Mutational analysis of a nanobody designed against a DUF3783 domain-containing protein

The starting design was a nanobody (VHH) modelled against a DUF3783 domain-containing protein from Eubacteriales, which it touched with all three CDR loops and part of its framework. Structures and outcomes alike were computed, with predictions rather than assays deciding every comparison.

Target sequence: MGMLLAYELEKGTERELKDLAAALGHQVKIVGSSNYGDPLGYVAGIAGFKKSGIRDTEGKLGSEMLVFCGLDREAMDLLLAGLRERKLQIPLKAVITPHNIQWTSRMLYQELKKEHETMTAMKKSPL

Starting design: QVQLQESGGGLVQPGGSLRLSCAASGTKIIDNDLGWYRQAPGKERELVASIDEDDDKNYAESVEGRFTISRDNVKNTLYLQMNSLKPEDTAMYYCRDFLYQSWGQGTQVTVSS

Backbone model:
Amino acid sequence: MGMLLAYELEKGTERELKDLAAALGHQVKIVGSSNYGDPLGYVAGIAGFKKSGIRDTEGKLGSEMLVFCGLDREAMDLLLAGLRERKLQIPLKAVITPHNIQWTSRMLYQELKKEHETMTAMKKSPL
Amino acid sequence: QVQLQESGGGLVQPGGSLRLSCAASGTKIIDNDLGWYRQAPGKERELVASIDEDDDKNYAESVEGRFTISRDNVKNTLYLQMNSLKPEDTAMYYCRDFLYQSWGQGTQVTVSS
């Protein structure tokens, strides 16, 4: 059983994600801006992680983001296939890892957004 | 966890070709956004090619038309075909999985007479 952290999803996308997650036996947490300054481990409900005590004041992230926690390889494969089948396009996606678990949601968003913008600014391969 | 292993680098003459491979384990790459970065001595690591979950491909201007990114989902392997190599392509090349934010160890490409 895994945890999906959902950020600023469009309402229809959020509903479809919740349906998919329930079908696969995973929980969905809708993360509000008051928690964007907390460690990802805390936001995901992992024992041993505490609220930062510092409220994020920068407001909305500005894009949809989906973060995965506690899914093994097979569960992750099924979930990603489900997103594809339902055509749920969420460009900013990441897995919680030992390296990023102490990052805040804001920090993770900034890294994902930077990489995404770099990719979209590059030239597509024409004919 | 997720591991990426690059191979296929080496020494090649200008105008030559190499194919880099990045074998992935711990994830299926079919649904992941993936890329190749390179880092030349004294320079920052730069993204040279990317492929998304829909097989949409993007290239840095400096390599467009010469490099081709692709993947084999059965072998769970990302490729970079590099043709018409130039001395300025000399760098350490790294595989990147954007979903897991993972790097490989890199494979050296050296283009020299």

Residues were numbered sequentially along each chain, not by an antibody scheme. In CDR3, binder L99 nestled among target F68, M76, K93, A94 and V95, while binder R96 formed a salt bridge with target E115. CDR1 lay against the target helix bearing D77, L80 and R84. CDR2 and nearby framework residues covered target M119 and the loop that follows it. Each variant was made from, and compared with, the best design so far, termed the incumbent.

The first variant, Y100→T, was predicted to impair binding. In CDR3, Y100 had rested against target strand residue V95. Threonine kept that contact and added target T97, while binder K28 reached target R73, but binder L99 lost its packing against target M76. The aromatic ring may have helped seat the neighbouring leucine, and tyrosine was retained.

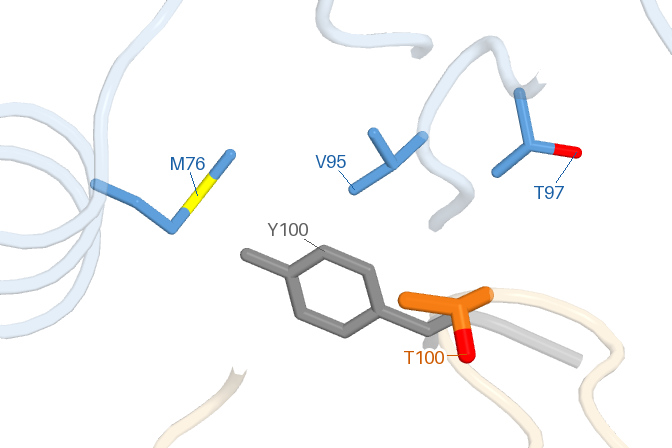
Y100→T beside target M76, V95 and T97, with the old side chain in gray, the new one in orange and target residues in blue. Dashes in these pictures mark polar contacts in a single prediction; the text follows the consensus of the predictions, so the two can differ.

Y59→W left the modelled binder sticking about as tightly as before. This CDR2 position made a backbone-to-backbone hydrogen bond with target K123 and packed against target S125. Tryptophan preserved the bond but lost the packing, and framework E64 gained a salt bridge to target K123. These changes may have offset each other, and the incumbent stood.

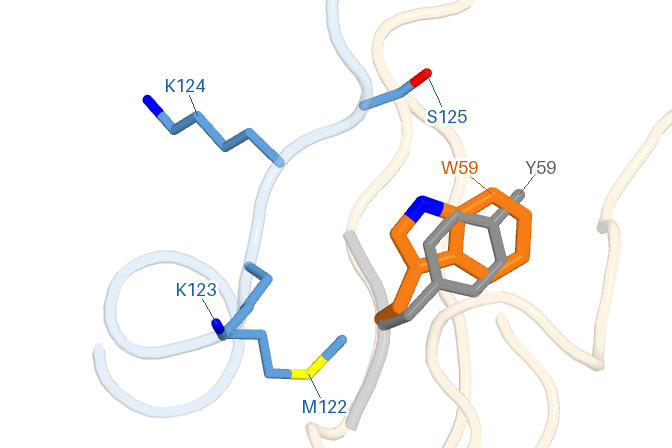
Y59→W with target M122, K123, K124 and S125.

As for R96→Q, the binder ended up with far worse predicted binding, and the mutation was discarded. Arginine in CDR3 had paired with E115 on a target helix, a charge interaction that neutral glutamine cannot reproduce. The variant could not be placed reliably on the target, so loss of that pairing was a plausible cause rather than a visible one.

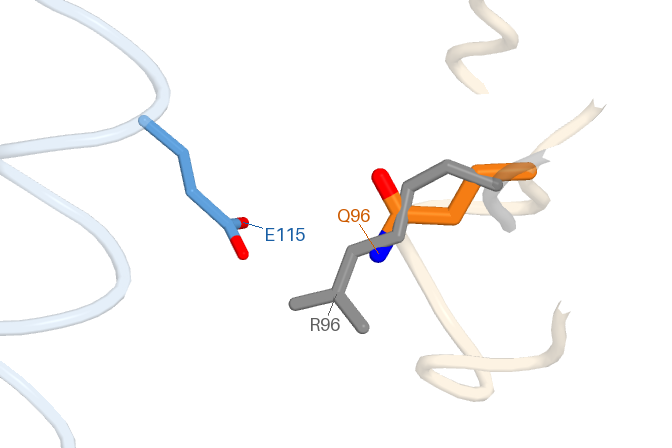
R96→Q with target E115.

The binder with L99→K was a far weaker predicted hit than the incumbent and was set aside. Lysine kept the backbone hydrogen bond to target V95 but lost all of leucine's packing against target F68, M76, K93, A94 and V95. A charged side chain was probably ill suited to this largely nonpolar pocket.

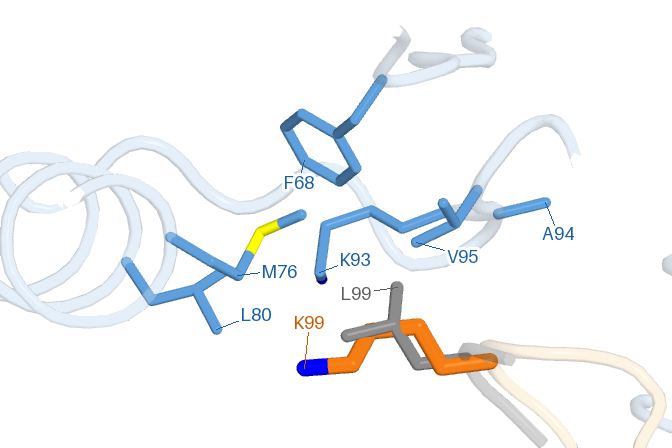
L99→K with target F68, M76, L80, K93, A94 and V95.

When Y59→F was introduced, the computed complex was about as tight as before, and tyrosine stayed. Phenylalanine, which lacks the hydroxyl, only grazed target M122 and no longer made the backbone bond to K123 or the contact with S125. Neither interaction therefore seemed essential in this setting.

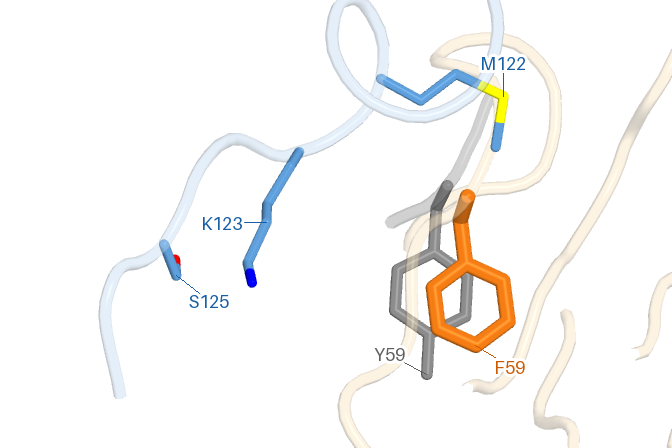
Y59→F with target M122, K123 and S125.

Modelling R96→N indicated severely impaired binding, so arginine was kept. The shorter, neutral asparagine found no stable partner in place of target E115. The binder also lost the K28 salt bridge to target D77, the F98 packing against E115 and the Q101 hydrogen bond to target N100. This suggested that the arginine helped hold a wider part of the interface in position.

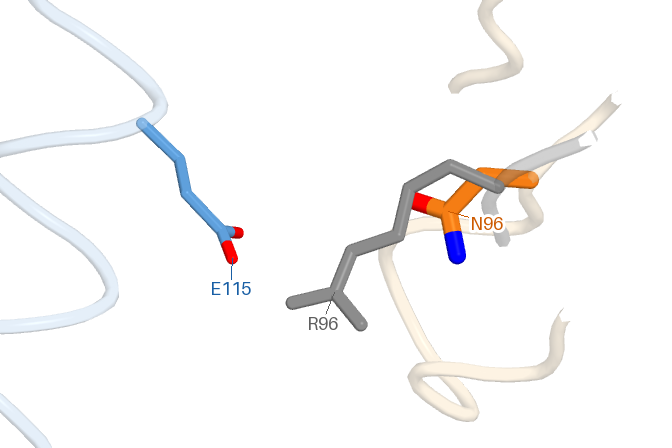
R96→N with target E115.

Put simply, N58→Y was predicted to make the binder stick much as before, and it was not adopted. In CDR2, asparagine had touched target M122, whereas tyrosine spread across M119, T120, M122 and K124. Binder F98 meanwhile lost contact with M119, so the larger ring may have traded one source of packing for another.

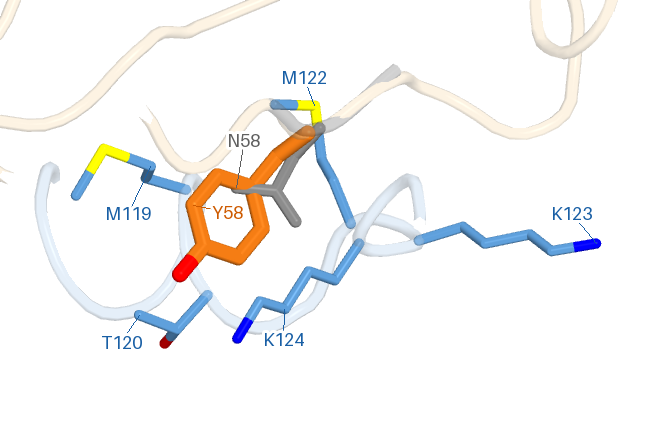
N58→Y with target M119, T120, M122, K123 and K124.

With T27→V, the binder was expected to bind about as well as before, and the incumbent was unchanged. This CDR1 threonine only brushed target R73, and the similarly sized valine brushed R73 and D77. Exchanging a hydroxyl for a methyl group apparently mattered little at the rim of the interface.

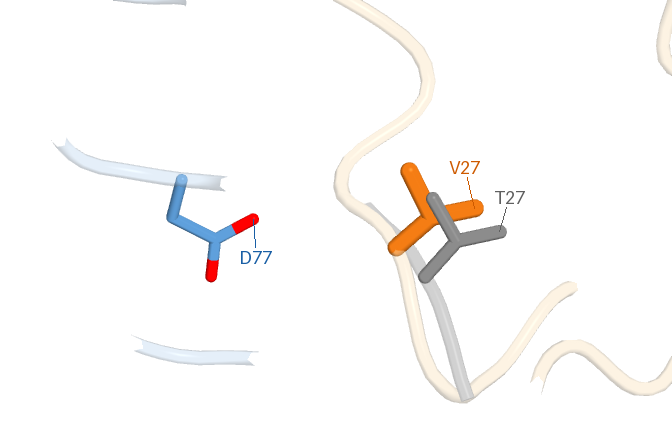
T27→V with target D77.

The G26→H variant was a predicted hit comparable to the incumbent and was not carried forward. Like glycine, histidine at this CDR1 position made only glancing contact with target R73. Elsewhere, binder L99 gained packing against target L80 and binder K28 lost its salt bridge to target D77, with no evident net effect.

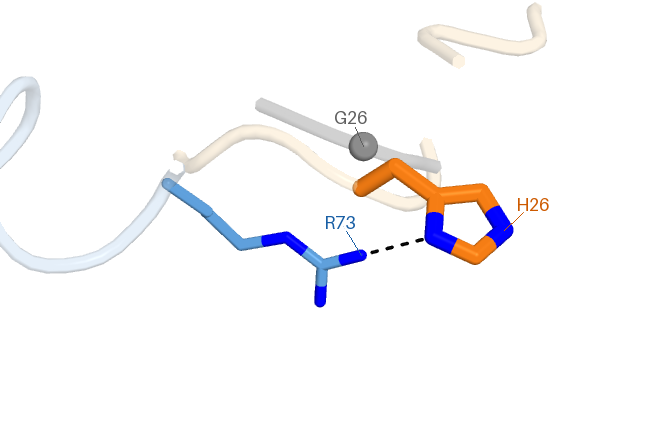
G26→H with target R73.

When F98→Y was introduced, the predicted complex was tighter, and this variant became the incumbent. Both rings packed from CDR3 against target E115 and M119, and the gain came despite loss of the salt bridge between binder K28 and target D77. A hydroxyl may suit the surroundings of an acidic residue, but tyrosine showed no new hydrogen bond, and the contacts alone did not explain the result.

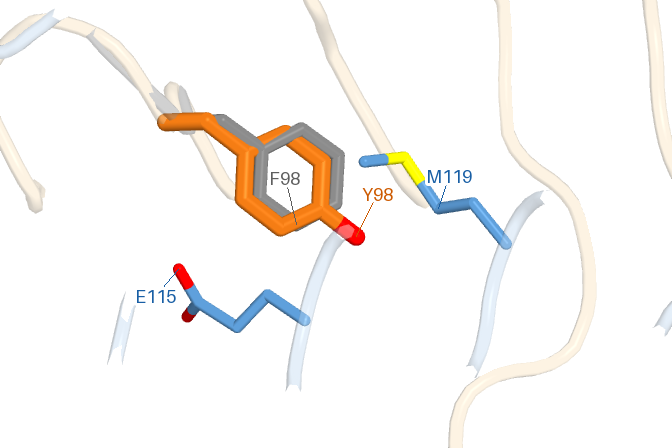
F98→Y with target E115 and M119.

Modelled next was Y98→K, which appeared to leave binding essentially unaffected, so tyrosine remained. Lysine still lay against target E115 but gave up the packing on M119. Binder Y37 gained a hydrogen bond to E115, and binder S50 and N58 gained hydrogen bonds to the M119 backbone, perhaps in compensation. An aromatic ring thus seemed dispensable here if replaced by a long side chain with a polar end.

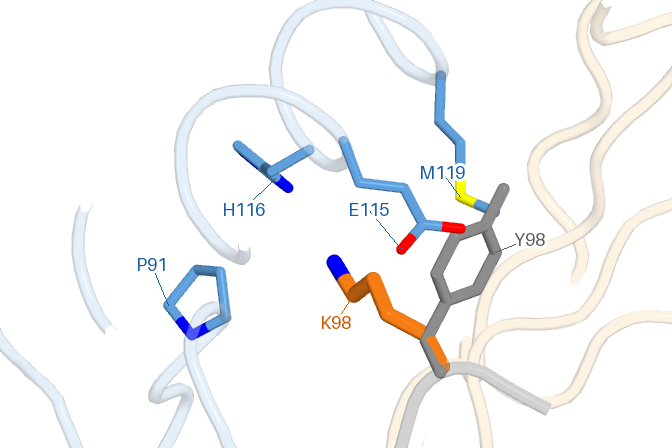
Y98→K with target P91, E115, H116 and M119.

L99→F made the modelled binder stick far less tightly and was rejected. Phenylalanine retained all of leucine's partners, including the backbone bond to target V95, and additionally reached target L80. No lost contact accounted for the decline. One possibility was that the larger, rigid ring fitted the pocket poorly, making shape as important as hydrophobicity.

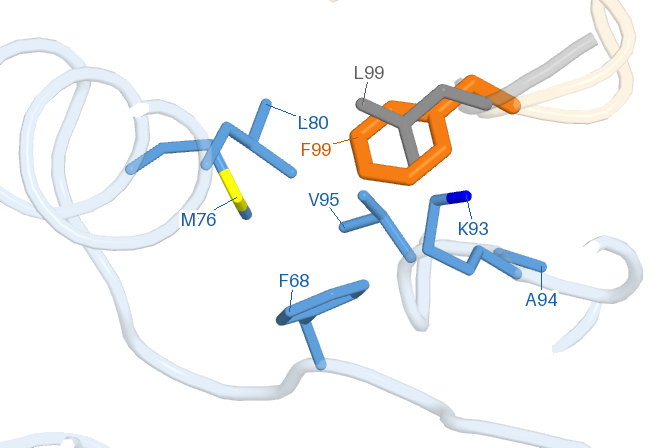
L99→F with target F68, M76, L80, K93, A94 and V95.

As for L99→P, predicted binding ended up far worse, and leucine again stayed. No dependable arrangement of the complex emerged, so new contacts could not be assigned. Proline lacks an amide hydrogen and constrains the backbone, which could have disrupted the pairing with target V95, and its compact ring would hardly fill the space that leucine had occupied.

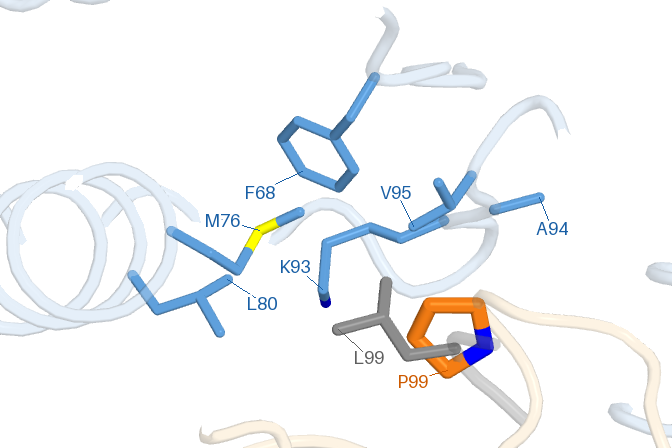
L99→P with target F68, M76, L80, K93, A94 and V95.

The binder carrying K28→L was a weaker computed hit than the incumbent and was dropped. Both side chains packed from CDR1 against target D77, and the incumbent already lacked the salt bridge there, so a broken ion pair was not the explanation. Lysine may still have offered looser electrostatic attraction, whereas leucine placed a nonpolar group beside a carboxylate.

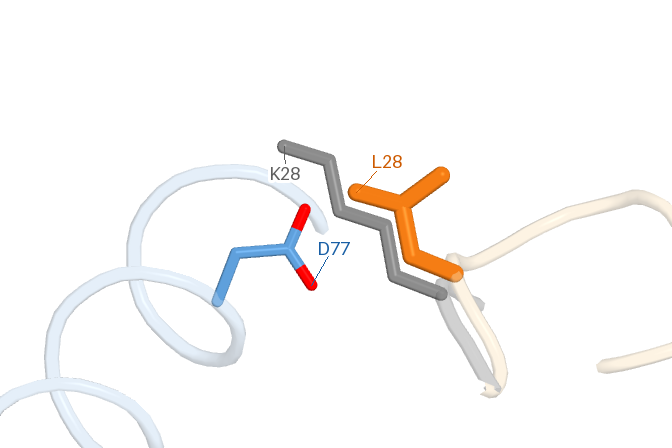
K28→L with target D77.

On introduction of R96→H, the complex was predicted to be weaker, and the incumbent stood. Histidine only skimmed target E115, without a salt bridge, and binder Q101 switched its hydrogen bond from target N100 to E115. That switch may have compensated in part, but histidine, shorter and mostly uncharged at neutral pH, did not substitute for arginine.

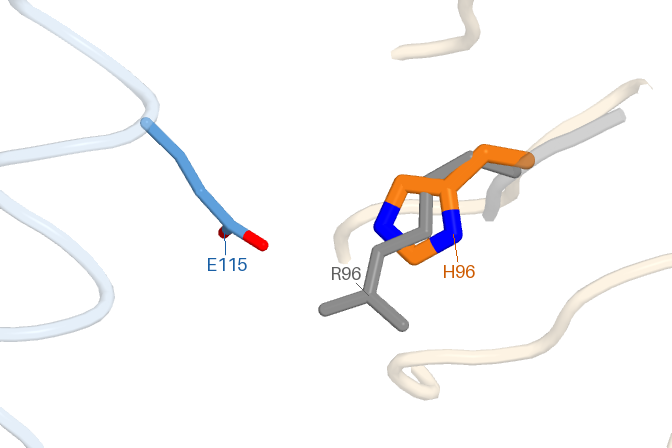
R96→H with target E115.

In the model, Y59→V appeared to enhance binding, and it joined F98→Y in the incumbent. Valine kept both the backbone hydrogen bond to target K123 and the packing against S125, so the contacts offered no direct explanation. Its β-branched side chain favours an extended backbone and may have suited pairing with this target loop better than the aromatic residues tried there.

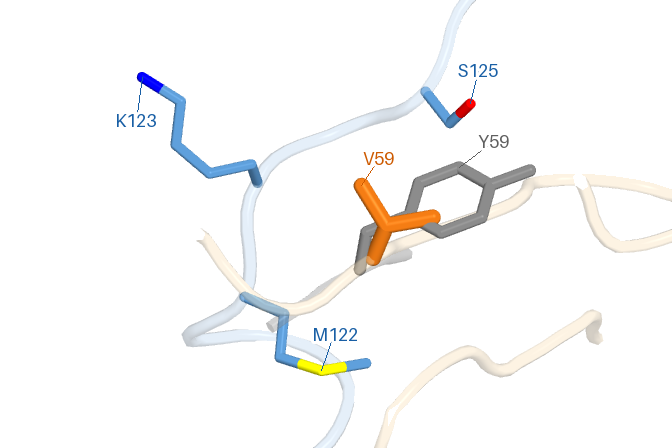
Y59→V with target M122, K123 and S125.

N32→Y was expected to leave the binder sticking about as tightly as before and was not retained. Asparagine in CDR1 had scarcely reached target L80, whereas tyrosine packed against it. In CDR2, D54 gained a salt bridge to target R84 while E53 lost its own to target K93, suggesting that interactions were redistributed without net benefit.

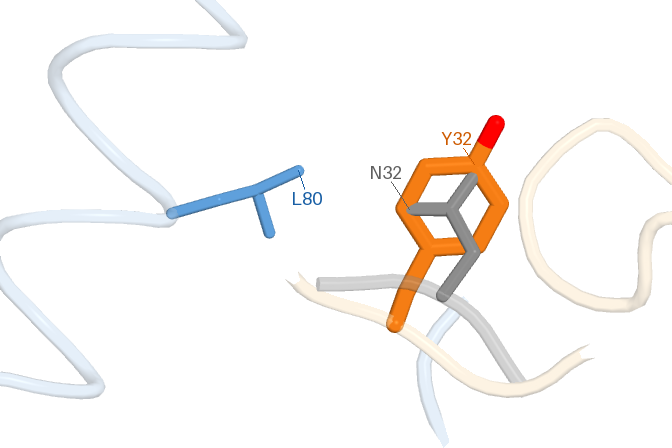
N32→Y with target L80.

With N58→R, the binder ended up with better predicted binding and became the incumbent. Where asparagine had packed only against target M122, arginine lay along T120, M122, K123 and K124 and hydrogen-bonded to the backbone of T120 and M122. These interactions apparently outweighed the nearby positive charge of K124. Because tyrosine had broadened the packing without benefit, albeit in an earlier incumbent, the backbone bonds were the likelier source of the gain.

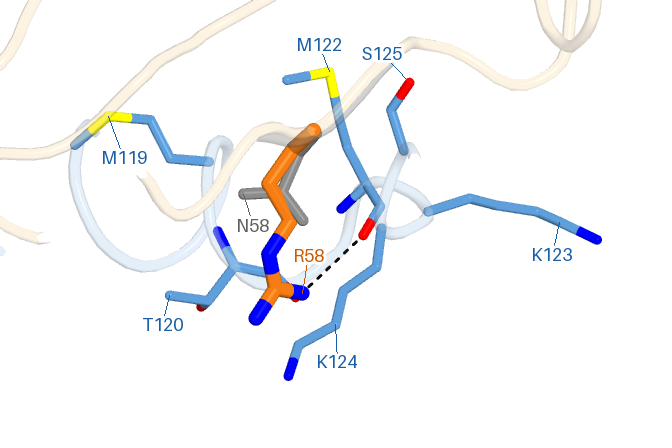
N58→R with target M119, T120, M122, K123, K124 and S125.

The best design overall was N58→R/Y59→V/F98→Y. It was predicted to bind far better than the starting design, and its interface was modelled with confidence.

Final design: QVQLQESGGGLVQPGGSLRLSCAASGTKIIDNDLGWYRQAPGKERELVASIDEDDDKRVAESVEGRFTISRDNVKNTLYLQMNSLKPEDTAMYYCRDYLYQSWGQGTQVTVSS

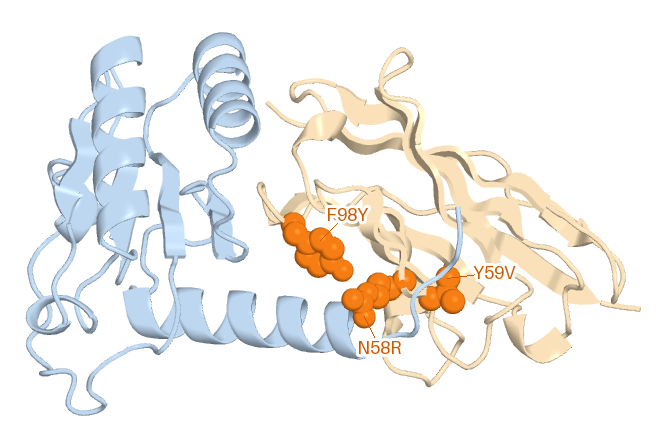
The final complex, with the target in pale blue, the binder in pale orange and the side chains that differ from the start as orange spheres.

Taken together, the predictions favoured a binder anchored through CDR3, with leucine at position 99 in the pocket around target F68, M76 and V95, and arginine at 96 paired with target E115. Beside these anchors, they preferred tyrosine to phenylalanine at binder position 98, where lysine did about as well as tyrosine, and tyrosine to threonine at 100. Along the target's C-terminal loop, they favoured arginine at binder position 58, able to reach backbone carbonyls, and compact valine at 59. Lysine was preferred to leucine at binder position 28, facing target D77.

The predictions argued against charge, an aromatic ring or proline at binder position 99, and against shorter, largely neutral residues at 96. The mutations tried at peripheral positions 26, 27 and 32 brought no advantage, and additional packing alone was an unreliable guide to better predicted binding.